Q: Which surface of the target, the immunity protein Imm6, does this 91-residue minibinder cover? Here are the two starting sequences.
Target, Imm6: MRLVEQYNMLLTNAESLLNAYQDNVKDKDFYKEGQRVIGICKEWITNNEITADDIYEIVDSEDGYDIVEFAYWKEITKEESYMWVLLSDIVCVLCSLAYQMEHQKYVPQAIECIIEDKIEEFVIFINQNMKVHEKNIKECIEYFADNLCY
Binder, starting design: MEKKDFFEIIKTAFDEAIKEAPDNAEILRTVFSKIKLRHLKFLPTLELVKLAKDIVNDYLKEAEEEGNEELIKALNEILETLDKVEEKEKQ

Predicted structure:
């Protein structure tokens, strides 16, 4: 299935990104949260009890402790901040794909059109900021751009 | 200012707006989430402020068309906060 292949490709890139920054993430609890995020996105594929709503909570938690907010946390380096921005971008796209594959009638407005809004910006952002992972991410972007459900 | 300071300012403004406009809490949370998840570009703080203003103005236009005076007031107060941040960033 084309959407599932896009989901898996982006998830692989997100995991590679997090692993590449393991030694650069200052706070071990942040790294553990990143690993939990990857795990939930993987379980979405195989566990019917994991839903797109569960993925949404990862990027927009009620308590304000989420990977999006880590990018703005005090005392992290700009490089670590860039990693959290990119990881959260990928997970937002995964969340949008999950809602599409579940055929949900009600999708949070913050996610509803995120793929359409982010394709060009995502390509630019990745090319500018992910040079160490550029081959894997470039492959994903090209696949995503050619196969996005419009 | 630093992006973390901007994020805290806007988060506080929305929290206060929700307290003042509880009948519109869901819409105000939606606006905040849109700003939060749309800021994924590496933009200077000034550009992030402009993006936030664009999103708030979209919802203000809808609130005005509906005559939702409570939401109009709340969104305008948020815009005032964003205007102050924008002026500070231009100095």
């Amino acid at each position: 299935m084309r959407l599932v292949e896009q989901y898996n490709m982006l998830l692989t890139n997100a995991e590679s990104l997090l692993n590449a920054y393991q030694d650069n993430v200052k706070d071990k609890d942040f790294y553990k949260e990143g690993q939990r995020v990857i795990g939930i996105c993987k379980e979405w594929i195989t566990n019917n009890e994991i839903t797109a709503d569960d993925i949404y909570e990862i990027v927009d938690s009620e308590d304000g402790y989420d990977i999006v907010e880590f990018a703005y946390w005090k005392e992290i380096t700009k490089e670590e901040s860039y990693m959290w921005v990119l990881l959260s971008d990928i997970v937002c796209v995964l969340c949008s794909l999950a809602y599409q594959m579940e055929h949900q009638k009600y999708v949070p407005q913050a996610i509803e059109c995120i793929i359409e809004d982010k394709i060009e910006e995502f390509v630019i952002f990745i090319n500018q900021n992910m040079k160490v992972h550029e081959k894997n991410i470039k492959e994903c972007i090209e696949y995503f751009a050619d196969n996005l459900c419009y | 200012m630093e992006k973390k300071d901007f994020f805290e300012i806007i988060k506080t403004a929305f929290d206060e707006a929700i307290k003042e406009a509880p009948d519109n809490a869901e819409i105000l949370r939606t606006v905040f989430s849109k700003i939060k998840l749309r800021h994924l570009k590496f933009l200077p703080t000034l550009e992030l402020v402009k993006l936030a203003k664009d999103i708030v103005n979209d919802y203000l236009k809808e609130a005005e068309e509906e005559g939702n005076e409570e939401l109009i007031k709340a969104l305008n107060e948020i815009l005032e906060t964003l205007d102050k941040v924008e002026e500070k960033e231009k100095q």

A: It covers a mostly helical face. Target residues Val68, Tyr72, Val85, Cys92, Ala110, Ile111 and Ile114 offer nonpolar or aromatic surface, while Asp60, Asp66, Glu69 and Glu116 add negative charge. The binder lays its helix 2 across this face, with helix 1 beside Tyr72 and Glu69. Both the structures and the rankings here come from a structure prediction model's interface score; nothing is measured.

Q: The first mutant changes Lys3 to Asn, Leu37 to Ala and Arg38 to Lys. How does it fare?

A: It ranks far worse, so the parent sequence stays. In the parent, Lys3 packs against the target's Tyr72, Leu37 fills a patch of Val68, Cys92, Ala110 and Ile111, and Arg38 only grazes Cys113 and Ile114. The model finds no reliable placement for the mutant, so new contacts can't be read. Ala37 probably leaves too little nonpolar surface, though the three changes aren't separated.

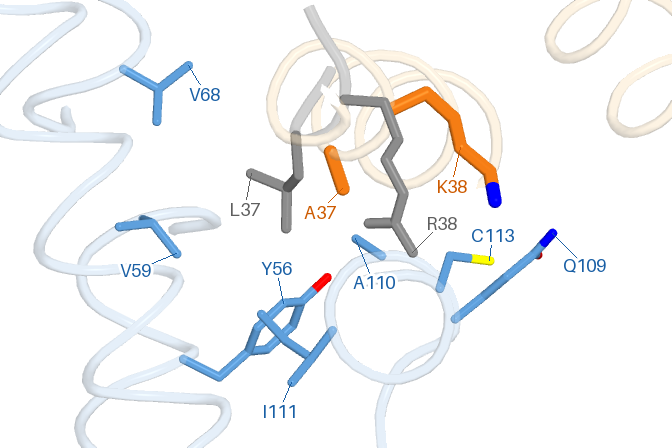
Leu37 to Ala and Arg38 to Lys near target residues Val68, Ala110, Ile111 and Cys113, with the old side chains gray, the new ones orange and the target's residues blue. Throughout, dashed lines are the polar contacts of just the one model drawn; the discussion ignores those that don't recur across predictions.

Q: What if Phe7 becomes Leu, Lys11 becomes Leu and Thr30 becomes Ile?

A: A predicted loss; the parent sequence is kept. On helix 1, Phe7 packs on the target's Glu69 and Tyr72, and Lys11 forms a salt bridge with Glu69. Both leucines lose steady contact. Ile30, on helix 2, still packs on Gln109 as Thr30 does. The pose also shifts, and Leu37 leaves Cys92. One likely factor is that Leu11 has no charge to pair with Glu69.

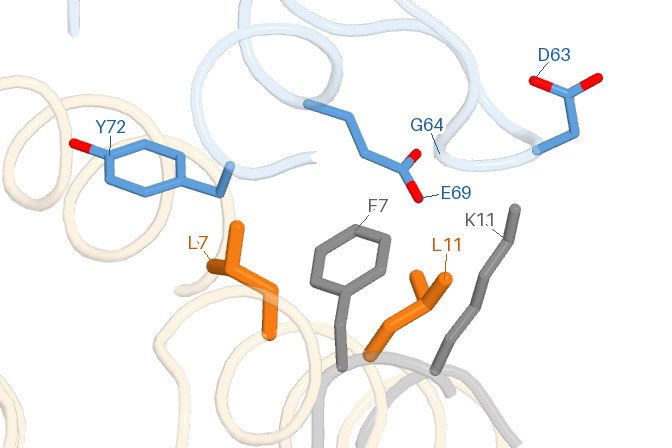
Phe7 to Leu and Lys11 to Leu near target residues Glu69 and Tyr72.

Q: Another mutant changes Lys3 to Gln and Arg38 to Lys. Where does it land?

A: It ranks better and becomes the parent sequence. Gln3 now only brushes Tyr72, so that contact weakens. In the middle of helix 2, though, Lys38 makes a salt bridge with the target's Asp117, where Arg38 had only slight contact with Cys113 and Ile114. The new charge pairing plausibly helps, but the two changes are tested together.

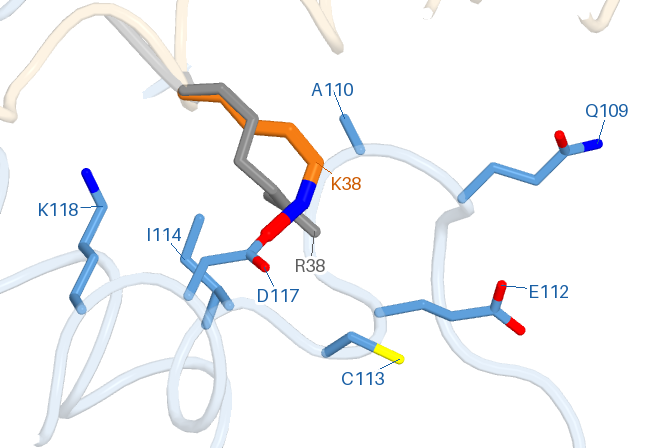
Arg38 to Lys near target residues Cys113, Ile114 and Asp117.

Q: With Gln3 and Lys38 in the parent, what happens if Lys38 goes back to Arg and Leu40 becomes Tyr?

A: Binding is predicted to diminish, and the parent stays. Arg38 packs on Cys113 but loses the salt bridge with Asp117. Leu40, which packs on Val85, Ser88, Asp89 and Lys118, gives way to a Tyr that reaches Tyr150 instead. Leu37 and His39 gain packing on Val68, yet His39 loses its hydrogen bond to Tyr72. Tyr40 may simply be too bulky for the spot Leu40 fills.

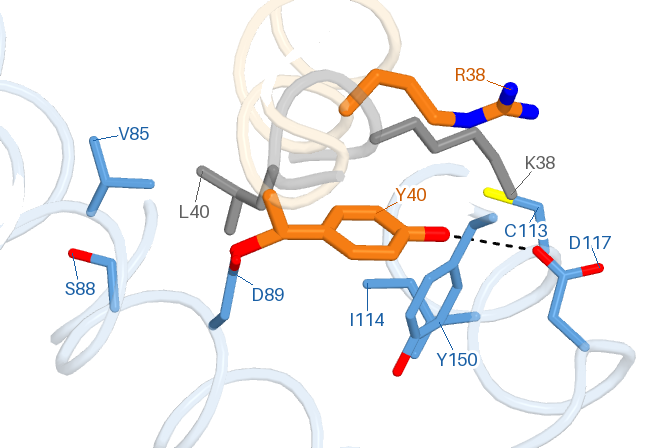
Leu40 to Tyr and Lys38 to Arg near target residues Val85, Cys113, Asp117 and Tyr150.

Q: And Phe7 to Arg with Leu37 to Ile?

A: This is expected to hurt badly, so neither change is kept. Arg7 still packs on Tyr72 and even gains a salt bridge with Glu69, but Lys11 loses its own. Ile37 keeps Cys92 and Ala110 while losing Val59 and a backbone hydrogen bond to Lys118. Lys38 also loses Asp117, and His39 its hydrogen bond to Tyr72. Perhaps Arg7 competes with Lys11 for the same acid.

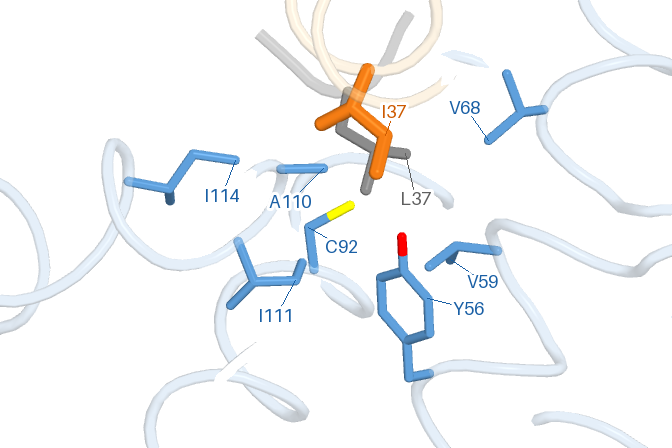
Leu37 to Ile near target residues Val59, Cys92, Ala110 and Ile111.

Q: Next come Lys34 to Leu and Lys36 to Glu, both on helix 2. What do they do?

A: The mutant ranks far worse, and the parent sequence holds. Lys34 packs on Ala110, while Lys36 makes salt bridges with Asp60, Asp66 and Glu69. The model no longer places the binder with confidence. A likely reason is charge: Glu36 would face three acids and be repelled, though Leu34 could contribute.

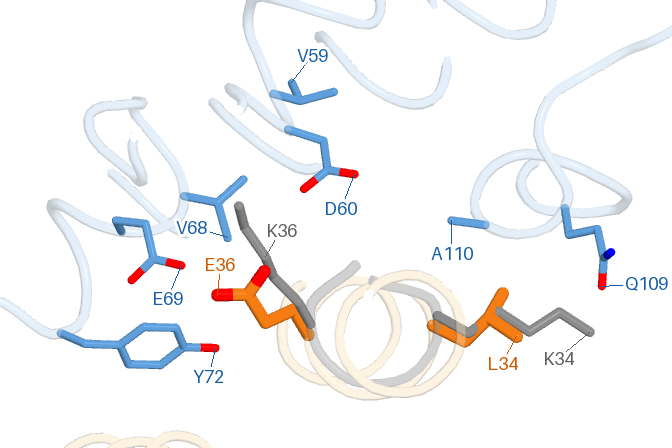
Lys36 to Glu and Lys34 to Leu near target residues Asp60, Glu69 and Ala110, with the variant laid onto the earlier design's pose.

Q: How about Phe7 to Met, Lys11 to Arg and Phe32 to Tyr?

A: A predicted loss, leaving the parent unchanged. The direct contacts look sound: Met7 packs on Tyr72, Arg11 keeps the salt bridge with Glu69, and Tyr32 adds a hydrogen bond to Glu69 where Phe32 has no steady contact. Elsewhere, Lys38 loses Asp117 and His39 loses both its hydrogen bond to and its packing on Tyr72. The contacts don't show which change causes this.

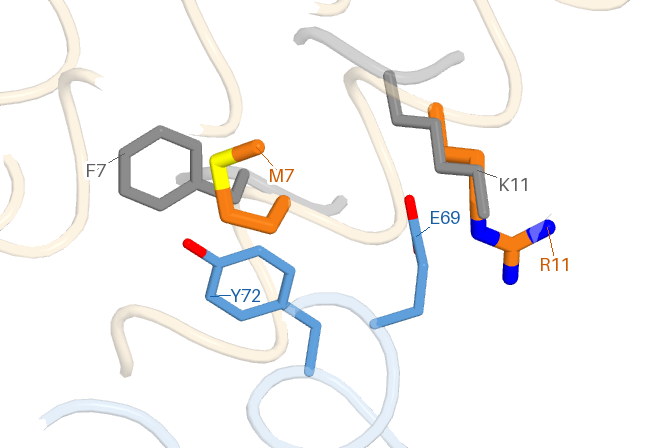
Phe7 to Met and Lys11 to Arg near target residues Glu69 and Tyr72.

Q: Now Ile10 to Val, His39 to Phe and Lys41 to Leu. What does that mutant do?

A: It is expected to help, and all three changes enter the parent sequence. Position 10 has no steady target contact either way. Phe39 keeps packing on Tyr72 and bonds to it through its backbone. Lys41 gives up a hydrogen bond to the backbone of Asp117, and Leu41 packs on Ile114 instead. Leu37 and Leu40 each lose a contact. The added nonpolar surface probably suits Tyr72 and Ile114, although the changes aren't separated.

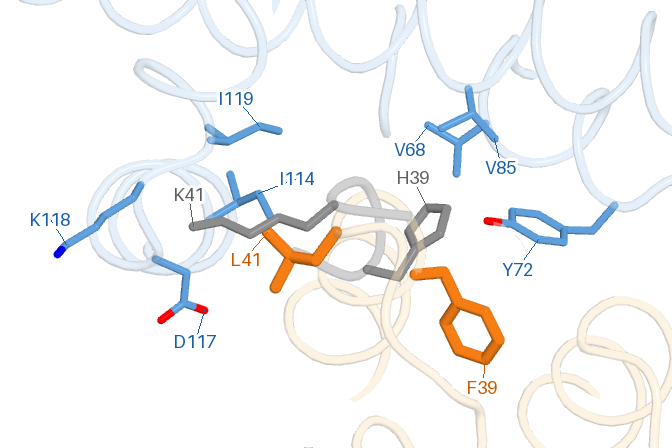
Lys41 to Leu and His39 to Phe near target residues Tyr72, Ile114 and Asp117.

Q: What if Lys38 becomes Tyr and the new Phe39 becomes Leu?

A: Binding is predicted to drop sharply; the parent remains. Tyr38 still packs on Cys113 but can't replace the salt bridge with Asp117. Leu39 barely meets Tyr72. The pose shifts: the binder's Lys4 and Phe7 leave Tyr72, and its Leu40, Val85 and Lys88 crowd there instead. Losing both the charge at 38 and the aromatic ring at 39 plausibly unsettles the fit.

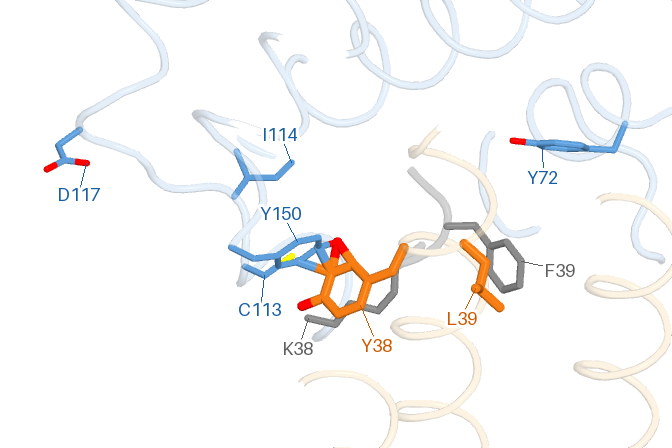
Lys38 to Tyr and Phe39 to Leu near target residues Tyr72, Cys113 and Asp117.

Q: And Lys11 to Ile, Lys34 to Ile and Leu41 to Arg?

A: It ranks worse, so none is adopted. Ile11 barely reaches Glu69 and loses the salt bridge. Ile34 still packs on Gln109 and Ala110 but drops Cys113. Arg41 finds no steady partner, whereas Leu41 packs on Ile114. A nonpolar side chain at 11 likely wastes the acid there, but the loss can't be pinned to one change.

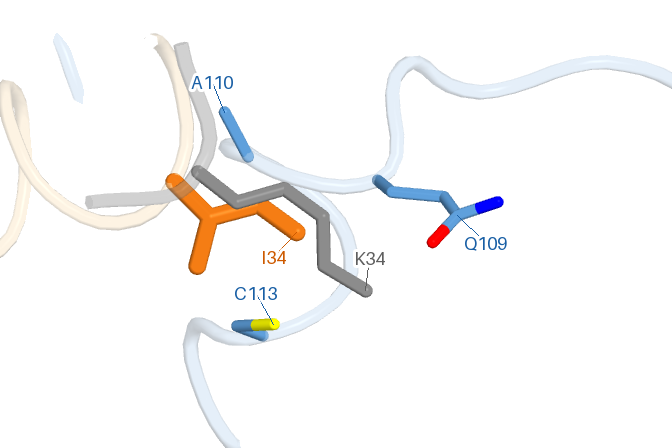
Lys34 to Ile near target residues Gln109, Ala110 and Cys113.

Q: Consider Gln3 to Val on helix 1 and Tyr59 to His on helix 3.

A: A predicted gain; both changes join the parent sequence. Val3 packs on Tyr72, which Gln3 only brushes. His59 barely touches Gln109, losing the hydrogen bond Tyr59 makes. The nonpolar contact at Tyr72 may outweigh that loss, though neither change is tested alone.

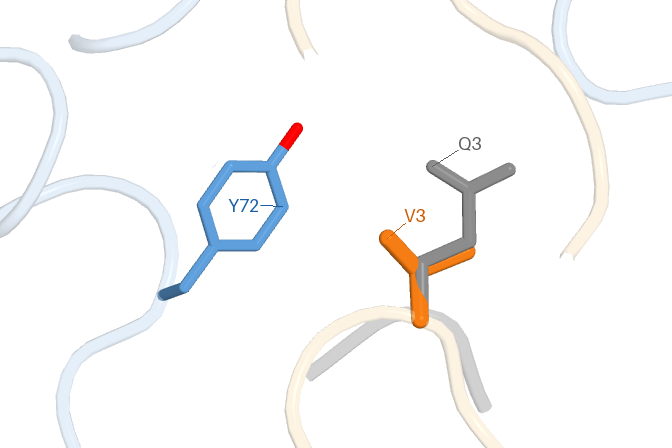
Gln3 to Val near target residue Tyr72.

Q: Does changing Lys11 to Arg and Phe42 to Trp alter the ranking?

A: Hardly: the mutant ranks about level, and the parent stays. Arg11 keeps the salt bridge with Glu69 but not the packing. In the loop after helix 2, Trp42 keeps Phe42's contacts with Tyr82, Val85 and Leu148, adds Lys78, Ser81 and Ala145, and hydrogen-bonds to the backbone of Ala145. Lys36 loses a hydrogen bond to the backbone of Val59. The contacts don't explain why the extra reach brings no predicted benefit.

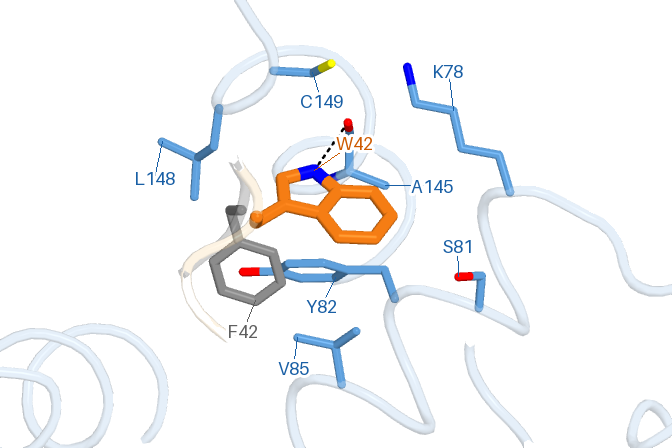
Phe42 to Trp near target residues Lys78, Tyr82, Val85, Ala145 and Leu148.

Q: What about Phe7 to Tyr, Leu37 to Met and Leu40 to Met?

A: This mutant is predicted to bind far worse, and the parent sequence stands. Tyr7 keeps its packing and adds a hydrogen bond to Glu69. Met37, however, swaps Cys92 and Ile114 for Asp60, and Met40 leaves Val68 and Val85 for Asp89 and Cys92. Phe42 also loses Leu148. The methionines probably fill the nonpolar surface less well than the leucines.

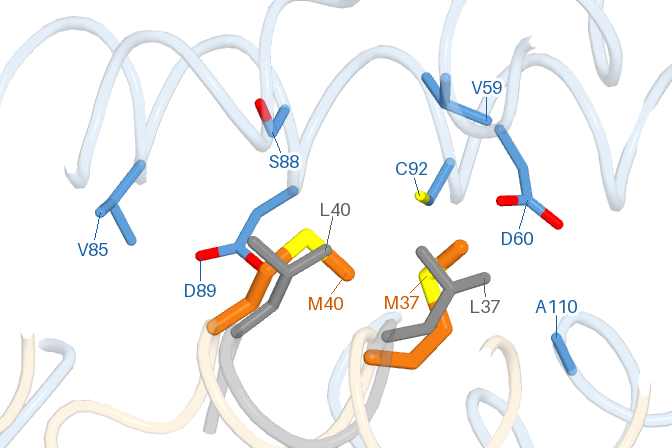
Leu40 to Met and Leu37 to Met near target residues Asp60, Val85, Cys92 and Ala110.

Q: Suppose Lys38 becomes Arg and Phe39 becomes Leu.

A: That is expected to hurt badly, and the parent is retained. Lys38 now pairs with Glu116 and hydrogen-bonds to the backbone of Cys113; Arg38 only packs on Cys113. Leu39 barely touches Tyr72, the pose shifts, and Val3 loses Tyr72 too. The missing aromatic ring at 39 is a plausible cause, alongside the lost salt bridge.

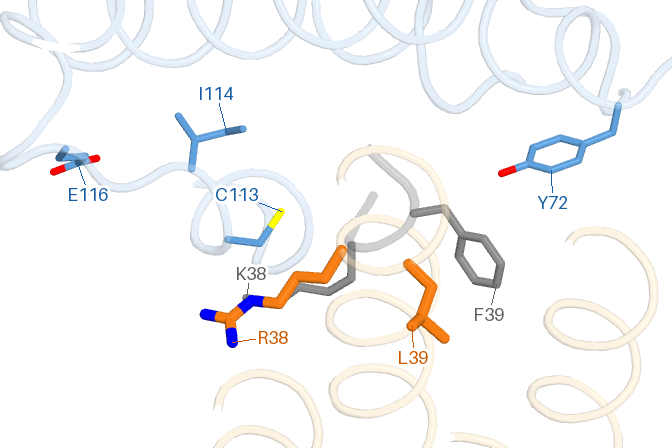
Lys38 to Arg and Phe39 to Leu near target residues Tyr72, Cys113 and Glu116.

Q: And with Gln at both positions, Lys38 to Gln and Phe39 to Gln?

A: Another large predicted loss, so the parent sequence is unchanged. Gln38 keeps the hydrogen bond to the backbone of Cys113 but, being uncharged, loses the salt bridge with Glu116. Gln39 barely touches Tyr72. A polar, non-aromatic side chain probably suits Tyr72 poorly.

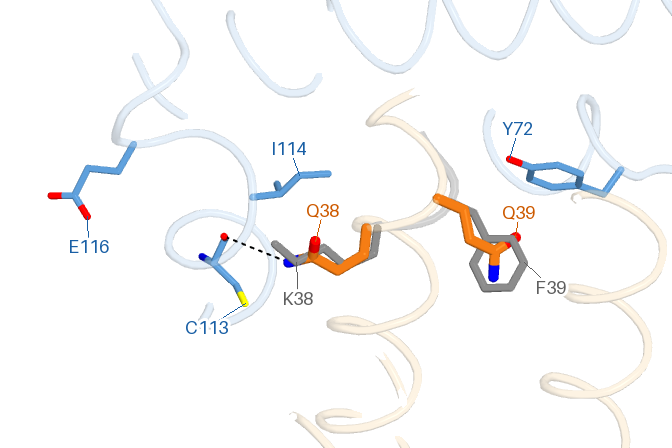
Lys38 to Gln and Phe39 to Gln near target residues Tyr72, Cys113 and Glu116.

Q: Which design is best overall, then?

A: The parent sequence that includes Val3 and His59. It also carries Val10, Lys38, Phe39 and Leu41, and it ranks far better than the starting design in the predictions.
Best design: MEVKDFFEIVKTAFDEAIKEAPDNAEILRTVFSKIKLKFLLFLPTLELVKLAKDIVNDHLKEAEEEGNEELIKALNEILETLDKVEEKEKQ

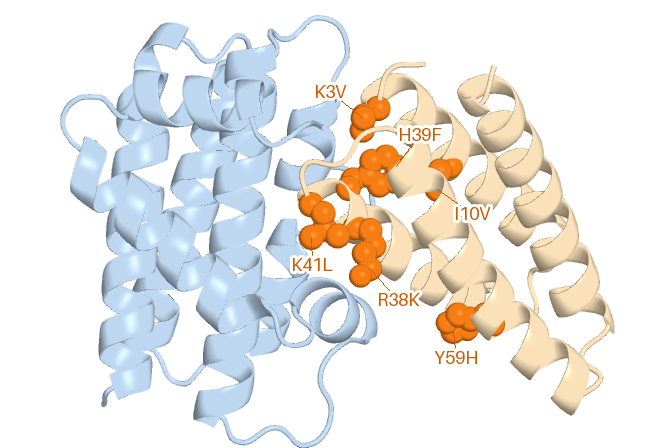
The whole final complex, with the target pale blue, the binder pale orange and the side chains that differ from the start shown as orange spheres.

Q: What does this target want from a binder?

A: The predictions favor a helix 2 that combines nonpolar and basic side chains. Leu37 and Leu40 cover the nonpolar patch, and every mutant that replaces either ranks worse. Phe39 belongs against Tyr72; Leu and Gln there come with large losses, always alongside a change at 38. Lys38 suits the acids Glu116 and Asp117 better than Arg, Tyr or Gln appears to, with the same caveat about paired changes. Leu41 suits Ile114, and Lys36 should stay basic near Asp60 and Asp66.

On helix 1, Phe7 is best left alone, since Leu, Arg, Met and Tyr all appear in mutants that rank worse. Position 11 wants a positive charge for Glu69: Arg is tolerated in one mutant, while Leu and Ile accompany losses. Val3 gives Tyr72 a nonpolar partner. In the loop, Phe42 and Trp look interchangeable.

What to avoid is acid facing the target's acids, and trading a well-packed side chain for one new hydrogen bond or salt bridge. Most changes are tested in combination, so these remain leanings, and whether any design truly binds is unknown.